# Substitutions in a minibinder against a fumarate/nitrate reduction regulator

The target is the fumarate/nitrate reduction transcriptional regulator of Salinivirga cyanobacteriivorans.

Target sequence: MVHENGDFAEGFLRDISIKGLESLRKIITFSQKKMNGRLAEGLLYLSDKIYNTEDFDCQLTRQEIGELTLMNKESVVRLLKEFDEEGILDVKGGRIKILDKERLNKIMQSG

Starting binder: SSLAEDLQFFRILLKAKEKQKAAIRRDIANVIKTSRDGDEKGYKKAKKKFKQDEGTLKNINEEIEEAMEELRKHQ

A model of the two together, with the target as the first chain:
Amino acid sequence: MVHENGDFAEGFLRDISIKGLESLRKIITFSQKKMNGRLAEGLLYLSDKIYNTEDFDCQLTRQEIGELTLMNKESVVRLLKEFDEEGILDVKGGRIKILDKERLNKIMQSG
Amino acid sequence: SSLAEDLQFFRILLKAKEKQKAAIRRDIANVIKTSRDGDEKGYKKAKKKFKQDEGTLKNINEEIEEAMEELRKHQ
């Protein structure tokens, strides 16, 4: 009884802590996907409506892209790097080339 | 979208317009430079860039007009 009660209490507290961390991870992941979607939307807007090309020299700074996409500059820089590493974009300074427009559209649509 | 979001979008378009005008000034300077240098490949590239950037400015102006129309809907 005493030994089993201690084991049960420890297992129960550990389970609550794990579920709490999983819930926090889901909230963080959902928030991240919304930023990915907003950046994807902003890039497609620049490509389709402003520059009319998938390979453009963006005249907006990273901070200004953040203003367009409702996120801070640091998030823009990080997400552009992630899209570059994933083969969605080729980013060199102010030049942005969309390599996989279909995938970028899917990211925009997922949110 | 909210009035605040539409105003932010409008302000960014105005910033994009001013930056595009500066890019066009640089394109003109590059056309002049490559012409003076006898750089035929550079000249062709500079002319193409200038034409593209003029088209981009036209697109920005059209988007500004649309953004202004969206702002009027909040009145």

All structures and binding outcomes here are computed predictions, not measurements.

## Variant 1

Q: Binder Ala23, in helix 1, grazes target Gln59, while Thr56, in helix 2, rests against target Ile50 and Tyr51. What do Ala23Leu and Thr56Ala do?

A: Predicted affinity rises, making this the current lead, on which variants are built until one beats it. Leu23 packs against target Gln59, which loses its hydrogen bond to binder Arg26, and Ala56 keeps only target Tyr51. Leucine's reach may help, though neither substitution is tested alone.

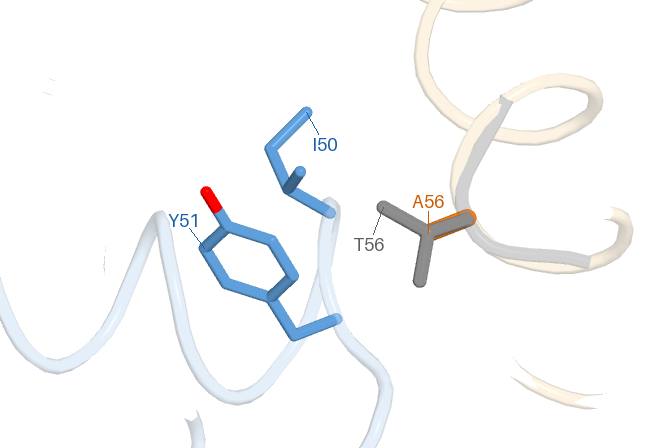
Thr56Ala beside target Ile50 and Tyr51, with the old side chain gray, the new one orange and target residues blue. Only one of the repeated predictions is pictured each time, with dashes for its possible hydrogen bonds; the text counts only contacts that most of the models share.

## Variant 2

Q: Binder Ala56 touches target Tyr51, and Glu63 hydrogen-bonds to target Tyr45 while contacting Ile50. How do Ala56Leu and Glu63Gln fare?

A: The variant scores far below the current lead. Those contacts survive and Gln63 adds target Lys49, so the contacts do not explain the drop.

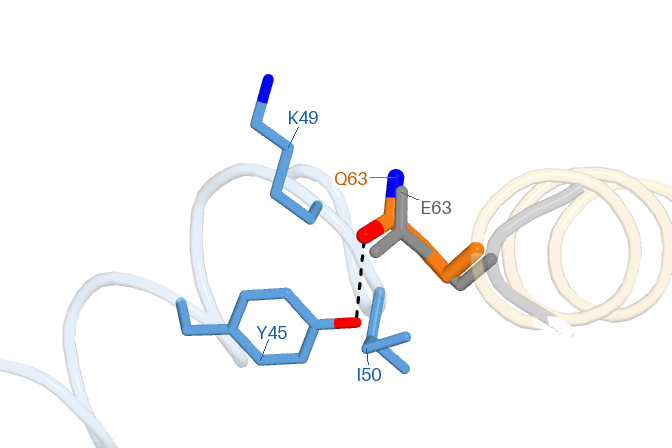
Glu63Gln with target Tyr45, Lys49 and Ile50.

## Variant 3

Q: Binder Ala16 just reaches target Leu60, and Leu23 lies against target Gln59. What follows from Ala16His and Leu23Ala?

A: Predicted binding is about unchanged, and neither is kept. His16 hydrogen-bonds to target Tyr51 and meets Leu60, a possible gain that shortening binder residue 23 may cancel.

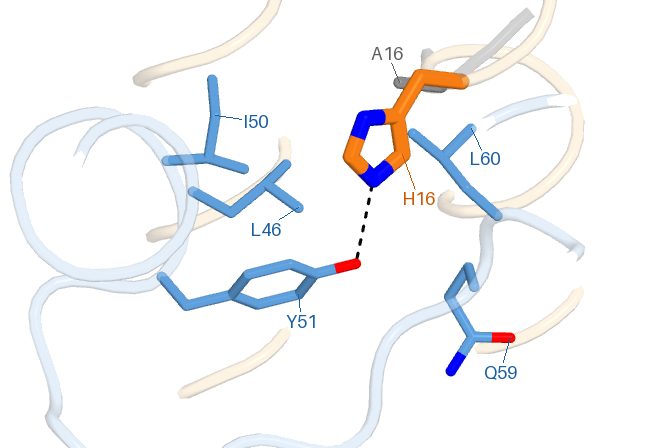
Ala16His near target Ile50, Tyr51 and Leu60.

## Variant 4

Q: Binder Ala16 skims target Leu60, and Glu63 engages target Tyr45 and Ile50. What happens with Ala16Val and Glu63Trp?

A: Predicted affinity falls sharply. No reliable bound arrangement emerges, so crowding by the bulky tryptophan is only a guess.

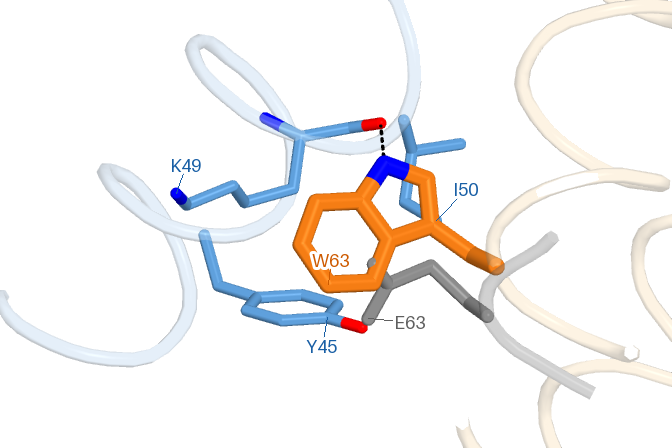
Glu63Trp with target Tyr45, Lys49 and Ile50.

## Variant 5

Q: Binder Ile32, in helix 1, and Glu62, in helix 2, have no consistent target contact. Do Ile32Ala and Glu62Lys matter?

A: The variant outperforms the current lead in silico and replaces it. Neither new residue engages the target, so any effect is presumably indirect, perhaps through the binder's fold or charge.

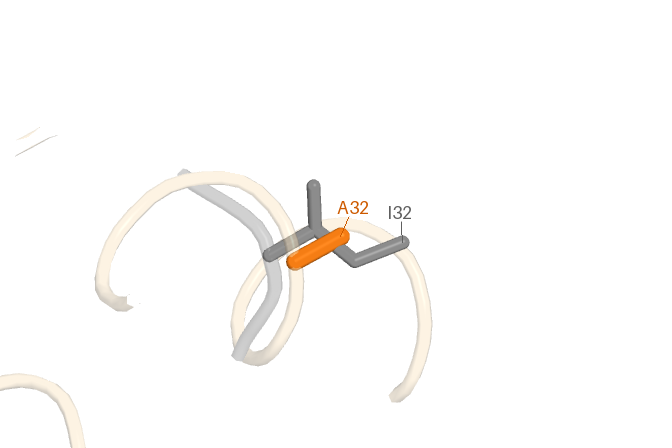
Ile32Ala, with no target residue near enough to draw.

## Variant 6

Q: In helix 1, binder Glu5 touches target Leu70, and Leu13 touches target Tyr45. What do Glu5Ala and Leu13Ile change?

A: The variant is predicted to bind much more weakly. Ala5 loses its contact, and Ile13 only brushes target Tyr45 and Ile50. Lost packing probably outweighs a new salt bridge from binder Arg11 to target Glu67.

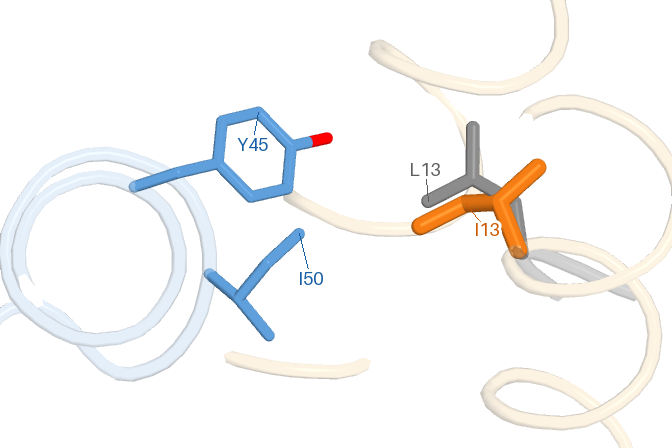
Leu13Ile beside target Tyr45 and Ile50.

## Variant 7

Q: Binder Ile12 nestles among target Leu60, Glu64, Glu67 and Leu68, while binder Lys47 has no steady target partner. How do Ile12Glu and Lys47Ala perform?

A: They score far below the current lead, and the complex cannot be modelled confidently. A carboxylate placed among leucines and acidic side chains is the likelier cause.

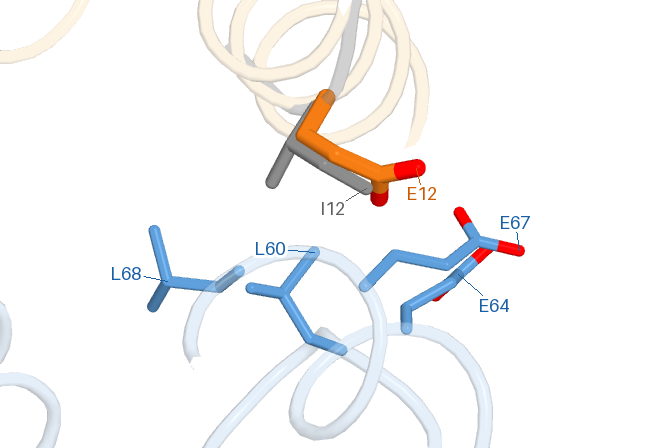
Ile12Glu overlaid on the earlier design's pose, with target Leu60, Glu64, Glu67 and Leu68.

## Variant 8

Q: Binder Phe9 contacts target Tyr45 and Leu68, and binder Lys15 touches target Glu64 and salt-bridges to Glu67. What comes of Phe9Tyr and Lys15Arg?

A: Predicted affinity falls steeply. Tyr9 adds a hydrogen bond to target Tyr45 and Arg15 pairs with both glutamates, while binder Ile12 loses target Glu64. These contacts offer little explanation, though burying a hydroxyl could be costly.

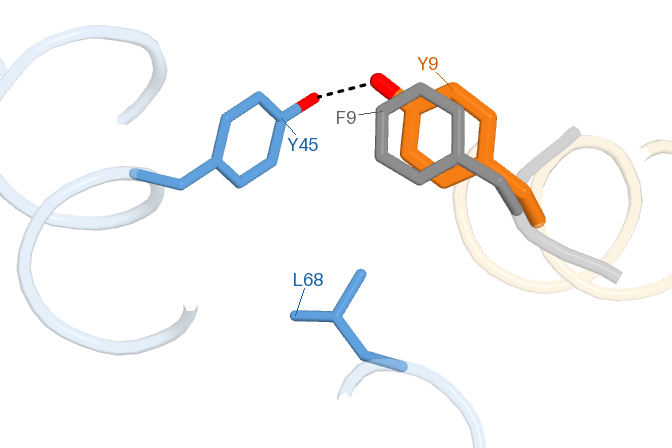
Phe9Tyr with target Tyr45 and Leu68.

## Variant 9

Q: Binder Lys19 lies along target Gln59 and salt-bridges to Glu64, and binder Ile60 touches target Ile50. What about Lys19Arg with Ile60Pro?

A: The pair underperforms badly in silico and yields no dependable pose. Proline probably disrupts helix 2, although arginine may contribute.

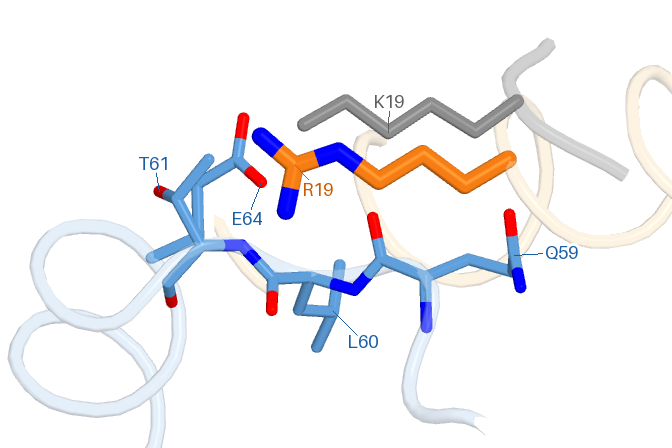
Lys19Arg overlaid on the earlier design's pose, near target Gln59 and Glu64.

## Variant 10

Q: Binder Lys19 contacts target Gln59 and Glu64. What does Lys19Leu do alone?

A: The variant is predicted to bind more weakly. Leu19 sits against target Gln59 and Leu60 but cannot form a salt bridge, and binder Lys15 switches from target Glu67 to Glu64. The two acids appear to favor having a lysine each.

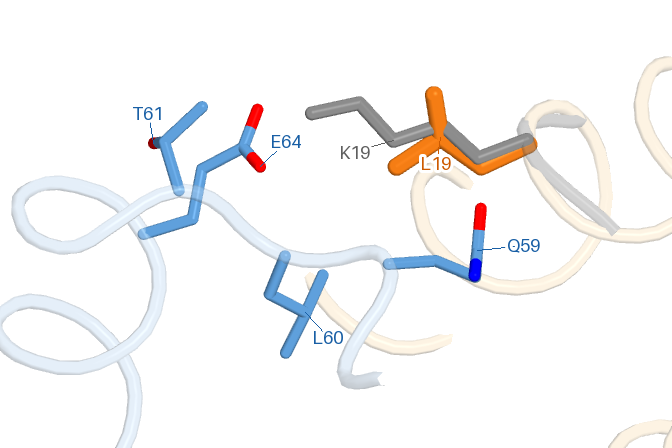
Lys19Leu with target Gln59, Leu60 and Glu64.

## Variant 11

Q: Binder Glu54, in helix 2, makes no lasting target contact. What is the effect of Glu54Ser?

A: It scores above the current lead and is carried forward. Ser54 makes no lasting contact either, so the interface does not account for the gain.

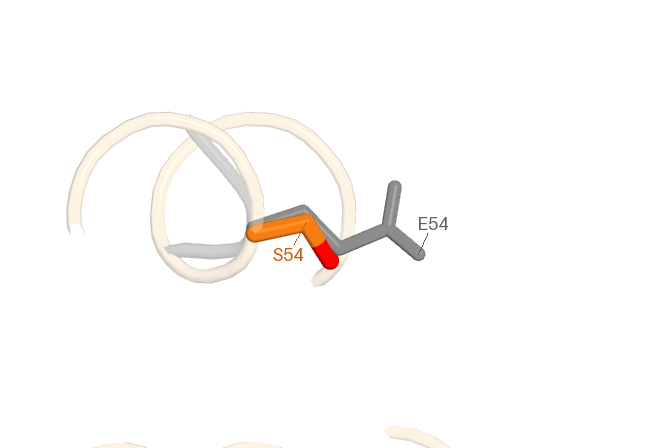
Glu54Ser, with no target residue close enough to show.

## Variant 12

Q: Binder Ala16 grazes target Leu60, and binder Gly42, in helix 2, has no regular target partner. How do Ala16Leu and Gly42Ala fare?

A: The variant is predicted to bind more tightly and becomes the current lead. Leu16 reaches target Ile50 and Leu60, plausibly filling a hydrophobic gap. Ala42 gains no contact but may steady its helix, so the credit cannot be divided.

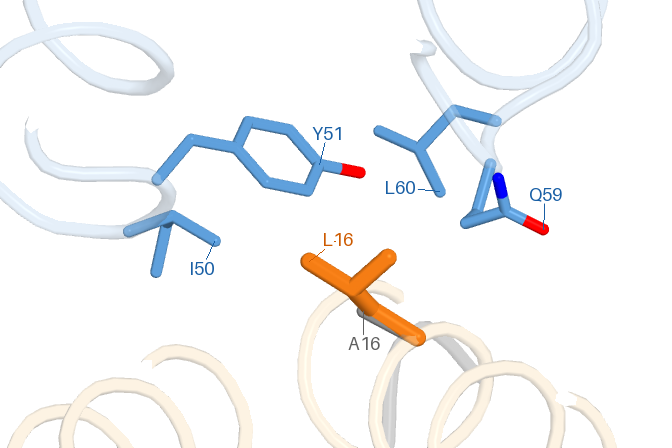
Ala16Leu among target Ile50, Tyr51, Gln59 and Leu60.

## Variant 13

Q: Binder Lys19 bonds to target Glu64 and the backbone of Gln59, a residue that binder Leu23 also touches. What follows from Lys19Gly and Leu23Arg?

A: Predicted affinity falls. Both new residues hydrogen-bond to target Gln59, and Arg23 salt-bridges to target Asp57. Losing the lysine's salt bridge, along with some packing by binder Ile12 and Leu13, probably costs more, and glycine may loosen the helix.

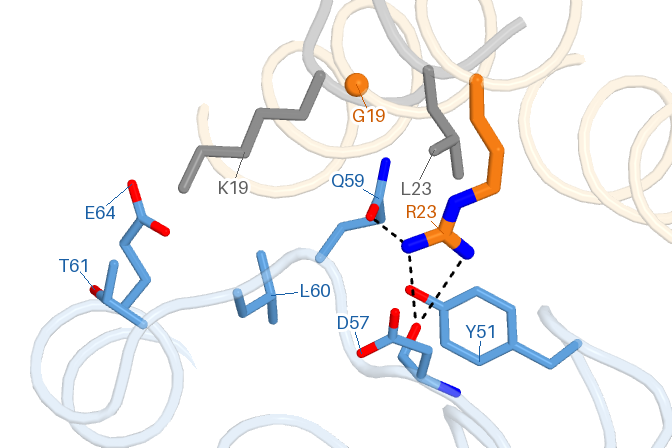
Lys19Gly and Leu23Arg near target Asp57, Gln59 and Glu64.

## Variant 14

Q: Binder Phe9 rests on target Tyr45 and Leu68, and binder Asn59 hydrogen-bonds to the backbone of target Ile50. What do Phe9Leu and Asn59Arg do?

A: The variant scores about level with the current lead, which stays. Leu9 loses target Leu68, while Arg59 adds target Lys49, Asn52 and a hydrogen bond to the Tyr51 backbone. Loss and gain may balance, or both may be small.

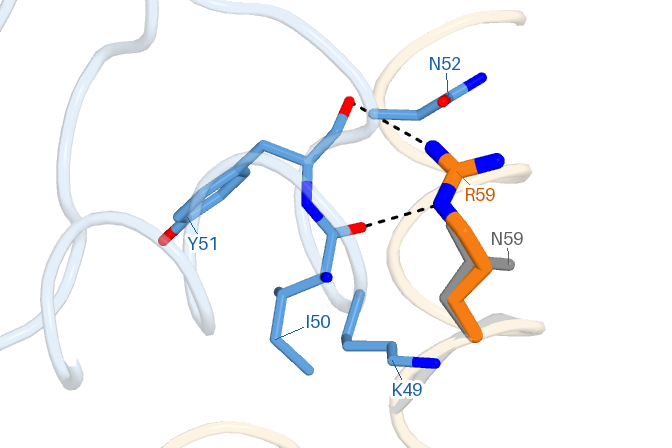
Asn59Arg with target Lys49, Ile50, Tyr51 and Asn52.

## Variant 15

Q: Binder Ile12 contacts target Leu60, Glu67 and Leu68, and binder Glu63 hydrogen-bonds to target Tyr45. How do Ile12Gly and Glu63Tyr perform?

A: They underperform in silico by a wide margin. Gly12 hardly reaches the two leucines, and Tyr63 touches target Tyr45 and Lys49 without the hydrogen bond. Either loss could be responsible.

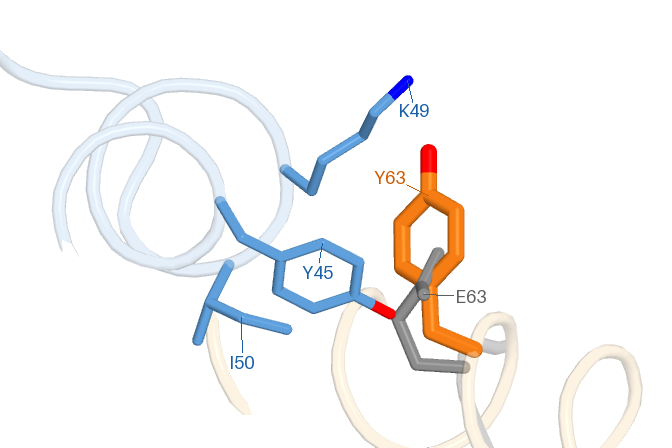
Glu63Tyr with target Tyr45, Lys49 and Ile50.

## Variant 16

Q: Binder Lys15 salt-bridges to target Glu67, and binder Asn59 engages target Ile50. What happens with Lys15Ile and Asn59Arg?

A: Predicted affinity holds roughly steady, and neither is retained. Ile15 merely brushes target Glu64, while Arg59 again spans target Lys49 to Asn52. The salt bridge may be dispensable, or arginine may compensate.

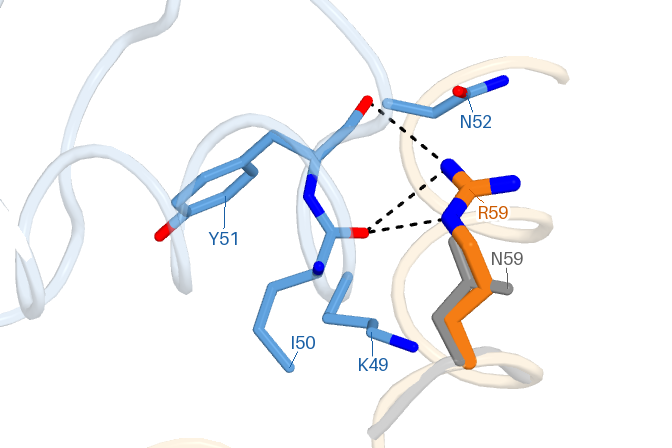
Asn59Arg beside target Lys49, Ile50, Tyr51 and Asn52.

## Variant 17

Q: Binder Gln8 hydrogen-bonds to the backbone of target Glu67, and binder Phe9 meets target Tyr45 and Leu68. What comes of Gln8Ile and Phe9Val?

A: The variant roughly ties the current lead in silico and is set aside. Both new residues make only glancing contact, suggesting that the original interactions are not essential.

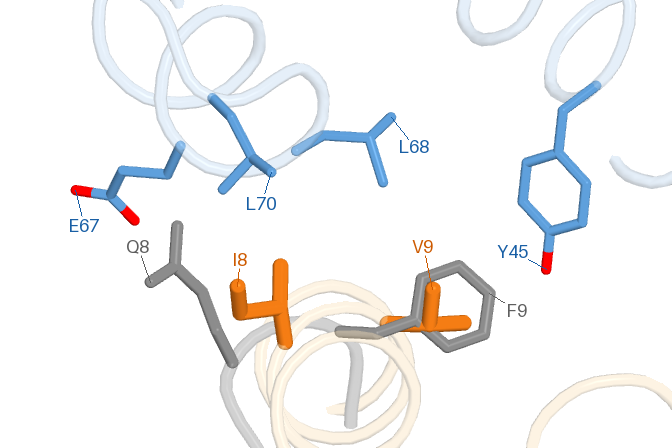
Gln8Ile and Phe9Val near target Tyr45, Glu67, Leu68 and Leu70.

## Variant 18

Q: Binder Phe9 lies against target Tyr45 and Leu68. What does Phe9Asp do alone?

A: It scores below the current lead. Asp9 scarcely reaches target Leu68, binder Gln8 loses its hydrogen bond, and binder Leu13 leaves target Tyr45. Since leucine and valine are tolerated in paired variants, charge on this nonpolar patch is a likelier problem than size.

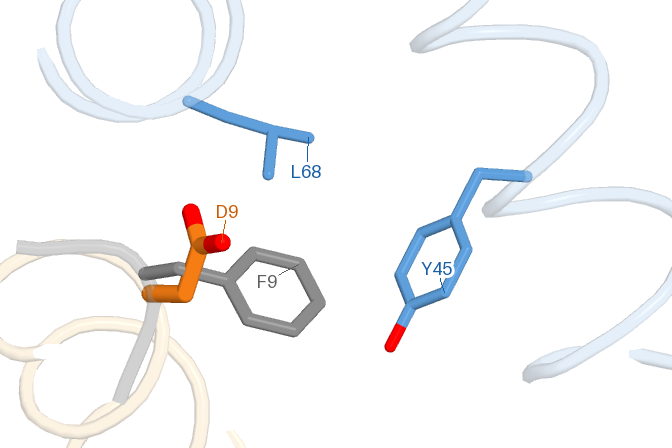
Phe9Asp with target Tyr45 and Leu68.

## Variant 19

Q: Binder Ile12 touches target Leu60, Glu67 and Leu68, and binder Leu23 touches target Gln59. How do Ile12Thr and Leu23Glu fare?

A: Predicted binding is much the same, so the current lead stands. Thr12 keeps both leucines, and Glu23 keeps target Gln59 despite nearing the like-charged Asp57. Threonine's branched shape may preserve enough packing.

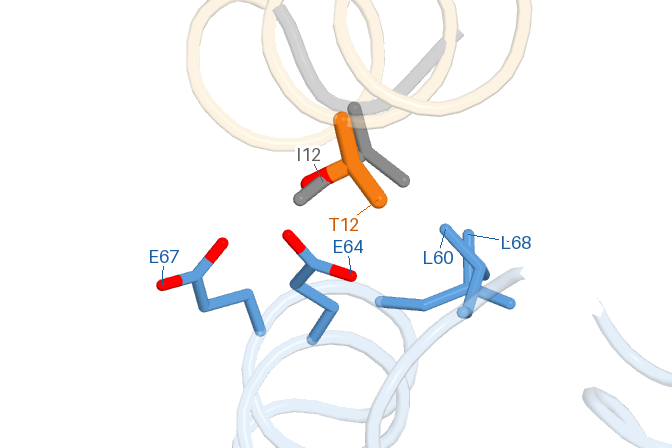
Ile12Thr among target Leu60, Glu64, Glu67 and Leu68.

## What the target wants

The best design is variant 12, which has a confidently modelled interface and is predicted to bind far more tightly than the start. It carries Ala16Leu, Ala23Leu, Ile32Ala, Gly42Ala, Glu54Ser, Thr56Ala and Glu62Lys.

Final binder: SSLAEDLQFFRILLKLKEKQKALIRRDIANVAKTSRDGDEKAYKKAKKKFKQDSGALKNINKEIEEAMEELRKHQ

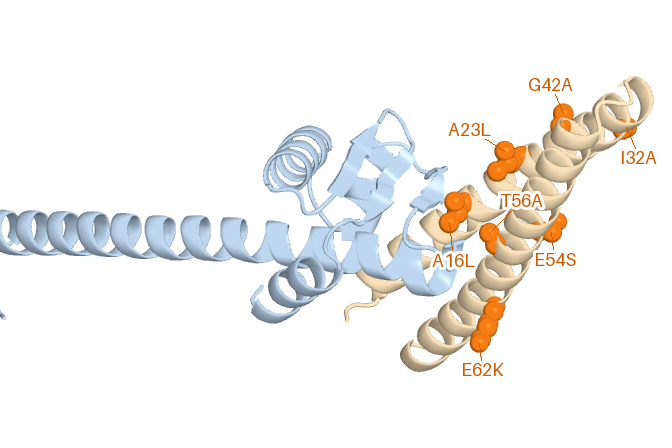
The final complex, with the target pale blue, the binder pale orange and side chains that differ from the start as orange spheres.

The predictions favor a nonpolar face on helix 1, where binder Phe9, Ile12, Leu13 and Leu16 cover target Tyr45, Ile50, Leu60 and Leu68. Smaller uncharged side chains can serve at positions 9 and 12. At the ends of this face, binder Glu5 meets target Leu70 and binder Leu23 meets target Gln59.

They also favor binder Lys19 opposite target Glu64, while the bridge from binder Lys15 to target Glu67 looks more negotiable. On helix 2, binder Asn59 and Ile60 hold target Ile50, with arginine tolerated at 59. Binder Glu63, bonded to target Tyr45, seems worth keeping: every variant replacing it scores far lower, though each carries a second substitution.

The predictions argue against acidic residues at binder positions 9 and 12, and against glycine or proline within the contacting stretches of helix, mostly on evidence from paired substitutions. Extra polar contacts do not guarantee higher predicted affinity, and positions away from the interface can still raise it.